The binder covers a mostly helical surface on an ArsR family transcriptional regulator from a Nitrososphaeria archaeon. That surface spans the target's long N-terminal helix, where leucines and isoleucines lie among charged residues, and a second patch edged with arginines and lysines. All structures and binding effects described here are computed, and none has been measured.

The target's sequence is MNEKEEELLEEILKRLQDLEKRLDRIEKRDEARMNESKRSLTPALLRTLATVKELDGYGTPESVAHRLGIPRNIASLYLNRLSKMGYLAKDMNPDPRIKARYLFRLKEEAIDSHLERIINEIRNTYHKSLRGPP

The starting design, an 81-residue minibinder, is QSEYEYIRENFSPEEQLEIMREFFEGDPRGQELLSQFIEFLLELADTGFEIEESFEDFFELIEEEYGPEALRRLFRAFREQ

Assume F37L+E64D is introduced into the starting design. Is binding predicted to drop? Yes, sharply, so neither substitution is kept. In the binder, Phe37 rests on target Leu77, while Glu64 forms salt bridges with target Arg72 and Lys90 and lies against Tyr102. Both replacements are smaller and may fall short of these partners. However, the new design has no reliable modelled position on the target, and the two effects cannot be separated.

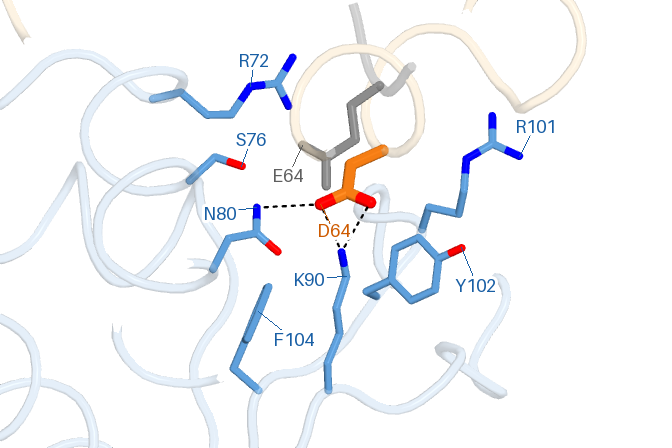
E64D is shown near target Arg72, Lys90 and Tyr102, with the old side chain in gray, the new one in orange and target residues in blue. Throughout, dashed lines are the polar contacts of just the one model drawn; the text follows the consensus of the predictions, so the two can differ.

If we make Q31M+S35L in the starting design, do we lose predicted affinity? No, we gain a great deal, and this becomes the best design so far. Binder Gln31 touches target Leu8 and Ile12, and Met31 extends that contact to Glu5 and Leu9. Binder Ser35 hydrogen-bonds to target Arg15, whereas Leu35 lies against Glu11, Ile12 and Arg15. Covering this greasy stretch of helix with nonpolar side chains probably outweighs the lost hydrogen bonding, though neither substitution can be credited alone.

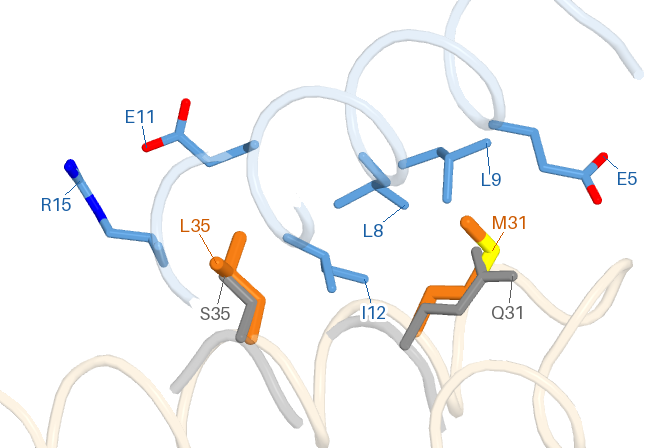
Q31M+S35L is shown with target Glu5, Leu8, Leu9, Glu11, Ile12 and Arg15.

After A45V is added to that design, does predicted binding go down? No, it goes up, and Val45 is carried forward. Binder Ala45, in the third helix, reaches only target Arg22, while valine also meets Leu19, Leu23 and Ile26. Its extra methyl groups seem to fill spare room along the target's nonpolar stripe. Contacts also shift elsewhere: binder Phe49 picks up target Leu45, and binder Gln36 loses a hydrogen bond to target Asn73.

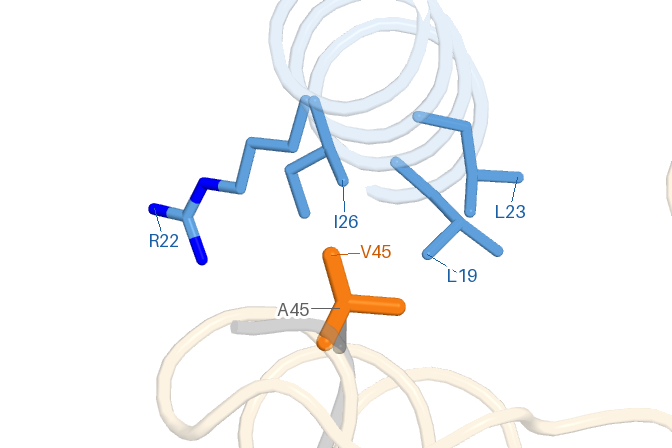
A45V is shown with target Leu19, Arg22, Leu23 and Ile26.

Suppose F49V is introduced into the best design so far. Is binding predicted to weaken? Yes, and Phe49 stays. From a binder loop, its ring contacts target Ser40, Thr42, Leu45, Arg81 and Met85. Valine gives up all of these and touches only Lys38. It is just as much a nonpolar residue, but apparently too short to reach into this site.

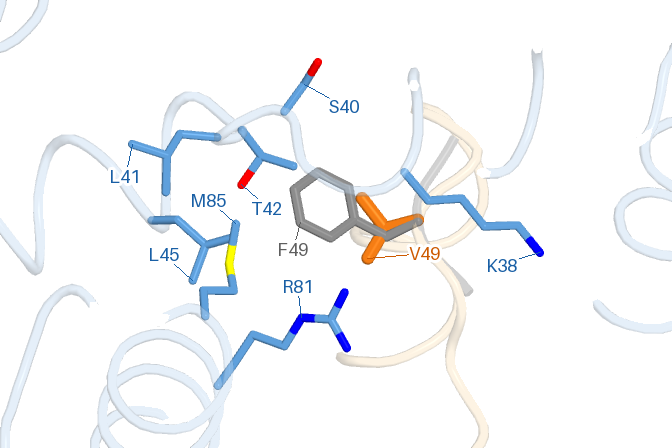
F49V is shown with target Lys38, Ser40, Thr42, Leu45, Arg81 and Met85.

If we make E14I, does predicted affinity fall? No, it stays about the same, and the substitution is not adopted. Glu14, in the binder's second helix, lies against target Glu20 and Leu23. Isoleucine keeps both and adds Leu19. Removing a negative charge beside Glu20 might look helpful, but binder Phe49 also loses target Leu45, and small gains and losses may cancel.

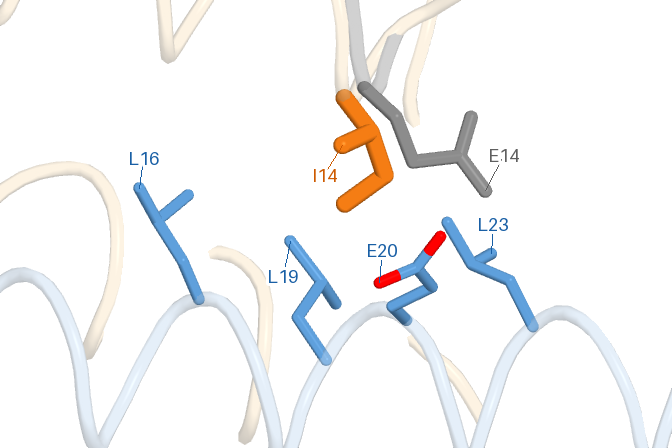
E14I is shown with target Leu16, Leu19, Glu20 and Leu23.

With L33Q in place, does the computed binding go down? Yes, a long way, so Leu33 is retained. This leucine in the binder's third helix sits against target Asn73. Glutamine might seem a natural partner for an asparagine, yet the design no longer settles convincingly on the target. Leucine's nonpolar bulk may support the contact or the binder's own fold.

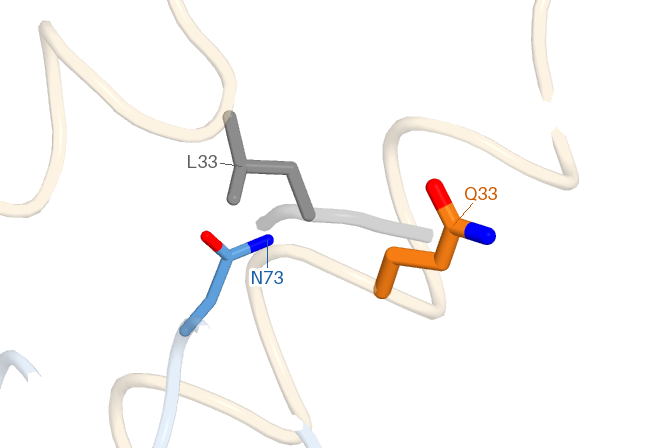
L33Q is shown beside target Asn73, with the variant laid onto the earlier design's pose.

Assume L41F is introduced. Is binding predicted to drop? Yes, steeply, and the design is set aside. Binder residue 41 contacts target Leu19 as either leucine or phenylalanine, so the ring finds no new partner. Elsewhere some hydrogen bonds appear, but binder Phe37 loses target Leu77 and binder Glu43 loses target Tyr78. The larger side chain may crowd its surroundings and disturb the fit against the second patch.

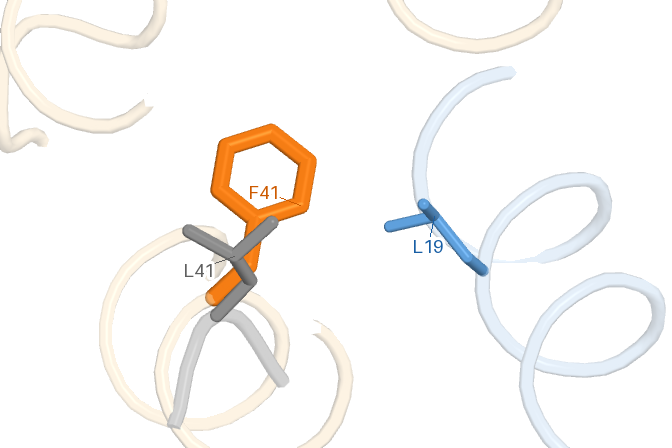
L41F is shown with target Leu19.

If we make D27N, do we lose predicted affinity? Yes, a lot of it, so Asp27 remains. In the loop before the binder's third helix, both aspartate and asparagine merely graze target Glu5. Binder Glu43, Glu50 and Glu60 lose contacts farther away, but the local contacts do not explain so large a fall. Aspartate often stabilizes the start of a helix, which is one possible role here.

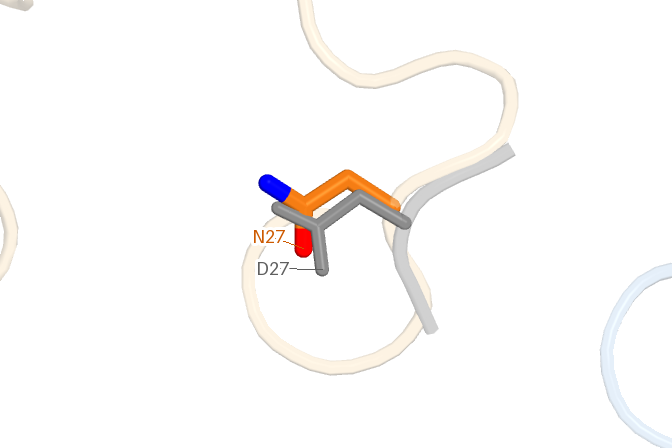
D27N is shown, with no target residue close enough to be drawn.

After P28E+E53D+L61F, does predicted binding go down? No, it rises, and all three substitutions enter the best design so far. At the start of the binder's third helix, Pro28 touches target Glu5, whereas Glu28 touches Lys4. In the fourth helix, Asp53 keeps the contact that Glu53 makes with target Lys84 but loses the salt bridge to Arg81. Leu61 lies on target Asn73 and Leu77, while Phe61 lies on Arg72, Asn73 and Ser76.

A broad ring could suit that part of the surface, and an acid could suit the neighborhood of Lys4, but the gain belongs to the set. It comes even though binder Glu64 loses its salt bridge to target Arg72.

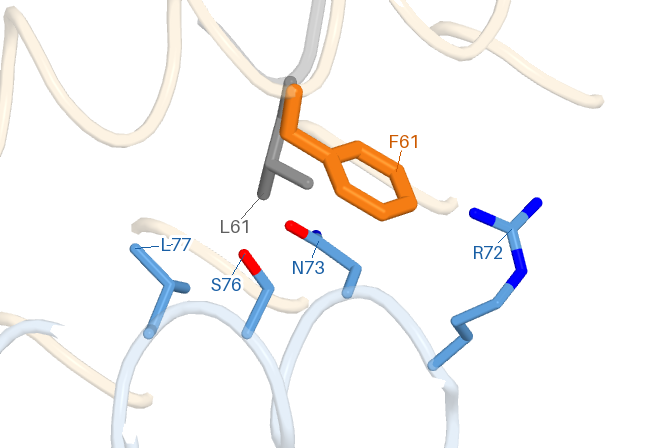
L61F is shown with target Arg72, Asn73, Ser76 and Leu77.

Suppose S12P+F75R is introduced into this new design. Is binding predicted to weaken? Yes, greatly, and both are dropped. Neither binder position holds a lasting contact with the target, before or after. Still, the binder shifts: its Leu17 moves from target Leu16 to Leu9, and its Arg21 loses target Ile12. Proline restricts the loop at position 12, and arginine puts a charge in place of a ring in the fifth helix, so either could act by altering the binder's shape.

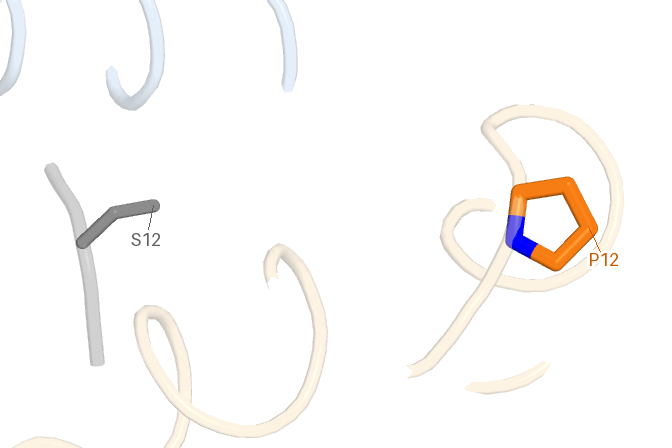
S12P is shown with the old binder laid onto the new pose and no target residue close enough to be drawn.

If we make L33Q in the design that now carries Phe61, does predicted affinity fall? Yes, heavily, and Leu33 stays. Here the leucine both rests on target Asn73 and hydrogen-bonds to it through the backbone. Glutamine has the same backbone atoms, yet once more no dependable bound arrangement emerges. The same result in two backgrounds suggests that the leucine side chain itself matters.

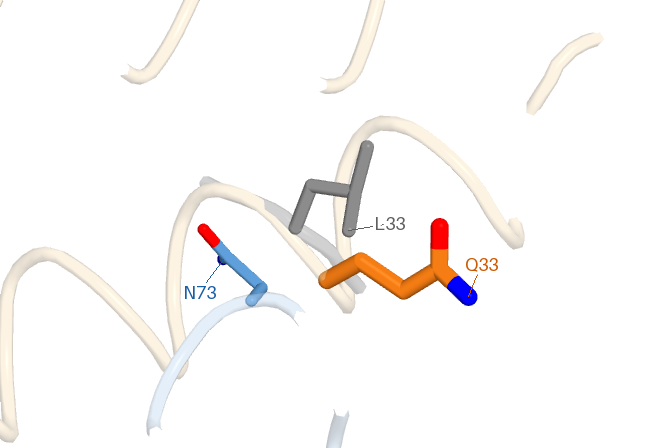
L33Q is shown next to target Asn73, with the variant placed on the earlier design's pose.

With G48D in place, does the computed binding go down? Yes, by a wide margin, so Gly48 is kept. This binder loop residue has no persistent target contact, and aspartate only brushes target Lys38. Just beyond it, binder Phe49 loses target Leu45, and binder Glu50 loses its backbone hydrogen bond to target Arg81. Glycine can adopt backbone angles that other residues find costly, and the loop may need that freedom to place its neighbors.

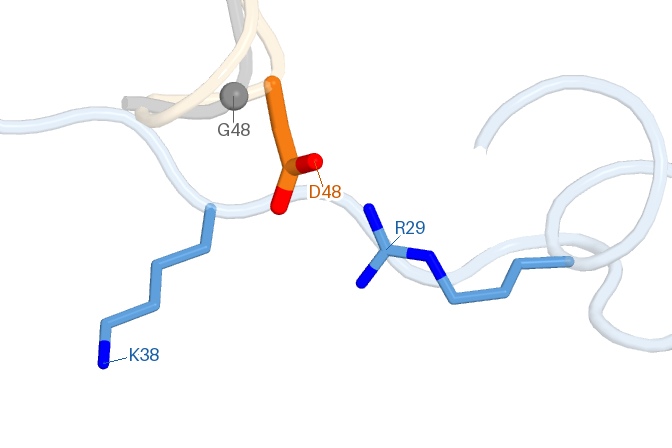
G48D is shown with target Arg29 and Lys38.

Assume I38V is introduced. Is binding predicted to drop? No, it is predicted to stay about level, and Ile38 is left in place. In the middle of the binder's third helix, either side chain lies against target Arg15 and Leu16. Valine is also branched and nonpolar, and the carbon it lacks appears to contribute little.

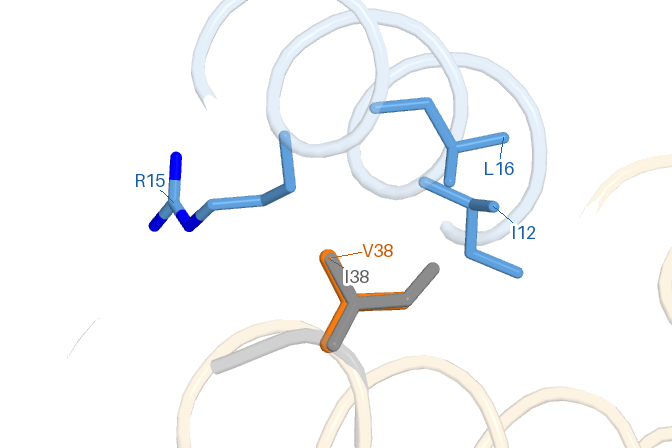
I38V is shown with target Ile12, Arg15 and Leu16.

If we make F40A+D46E, do we lose predicted affinity? Yes, the loss is large, and neither substitution is kept. Binder Phe40 covers target Leu77 and Tyr78, while alanine retains only Leu77. Binder Asp46 forms a salt bridge with target Arg22, whereas the longer glutamate hardly reaches contact with it, despite having the same charge. Either the missing ring or the missing salt bridge could be responsible, or both.

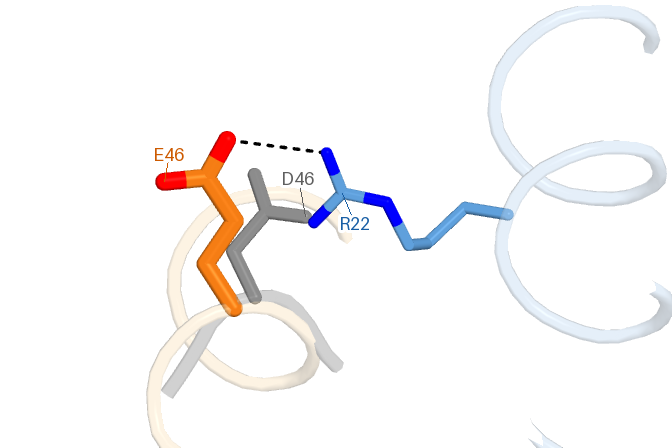
D46E is shown with target Arg22.

After D53N, does predicted binding go down? No, it is roughly unchanged, and Asp53 remains. In the binder's fourth helix, aspartate and asparagine both lie against target Lys84. The aspartate has no salt bridge to lose, which may be why removing its charge matters so little.

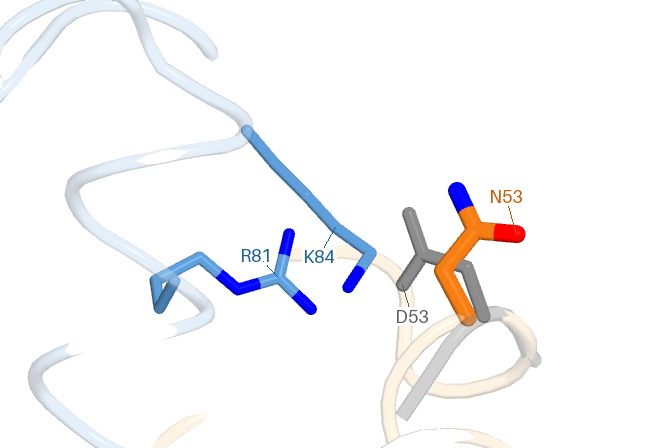
D53N is shown with target Arg81 and Lys84.

Suppose F40W is introduced. Is binding predicted to weaken? Yes, substantially, so Phe40 is retained. Tryptophan keeps the contacts with target Leu77 and Tyr78 and adds Arg81. However, binder Gln36 no longer rests on target Ile74, Glu43 loses its hydrogen bond to target Tyr78, and Glu60 no longer lies against target Tyr102. The larger ring may push its neighbors off the surface. Together with the alanine-containing design, this hints that phenylalanine is close to the size the site accommodates.

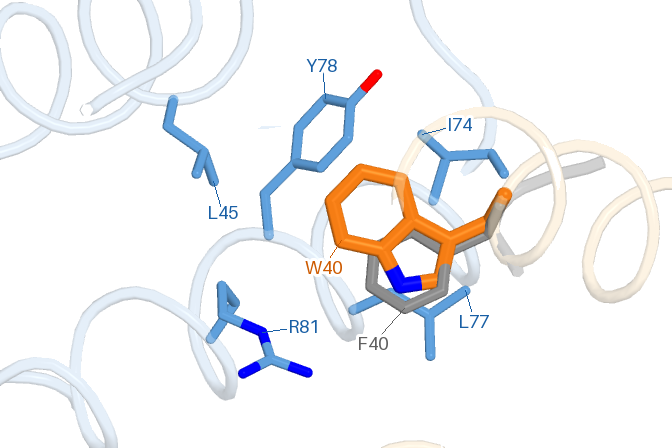
F40W is shown with target Leu45, Ile74, Leu77, Tyr78 and Arg81.

The best design overall carries P28E+Q31M+S35L+A45V+E53D+L61F. It is predicted to bind far better than the starting design, and its interface is modelled with confidence.

Its sequence is QSEYEYIRENFSPEEQLEIMREFFEGDERGMELLLQFIEFLLELVDTGFEIEDSFEDFFEFIEEEYGPEALRRLFRAFREQ

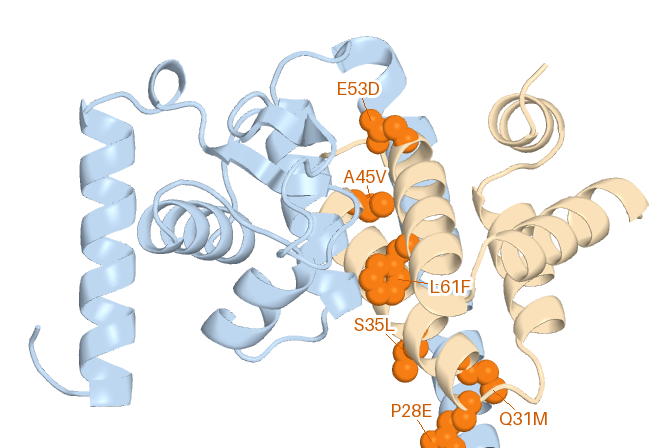
The whole final complex is shown with the target in pale blue, the binder in pale orange and the side chains that differ from the start as orange spheres.

The predictions favor a binder that lays nonpolar side chains along the target's N-terminal helix. Met31 and Leu35 together cover the region around target Ile12, isoleucine or valine at binder position 38 meets Leu16, Leu41 meets Leu19, and Val45 reaches Ile26. On the second patch, they favor binder Leu33 against target Asn73, Phe40 on Leu77 and Tyr78, and Phe49 among Leu45, Arg81 and Met85. Binder Phe37 and Phe61 also lie on this patch, although neither is tested alone.

Around these contacts, the best design pairs acids with the target's basic residues: Glu39 with Arg15, Asp46 with Arg22, Asp57 with Lys84, Glu60 with Lys90, Glu63 with Arg101 and Glu65 with Arg72. Their separate contributions are unknown, and the charges at binder positions 14 and 53 appear dispensable.

The predictions argue against larger rings at binder positions 40 and 41, a short side chain at 49, and glutamine at 33. They also favor keeping the binder's loop residues Asp27 and Gly48, and avoiding S12P+F75R, even though these positions have little or no direct contact with the target.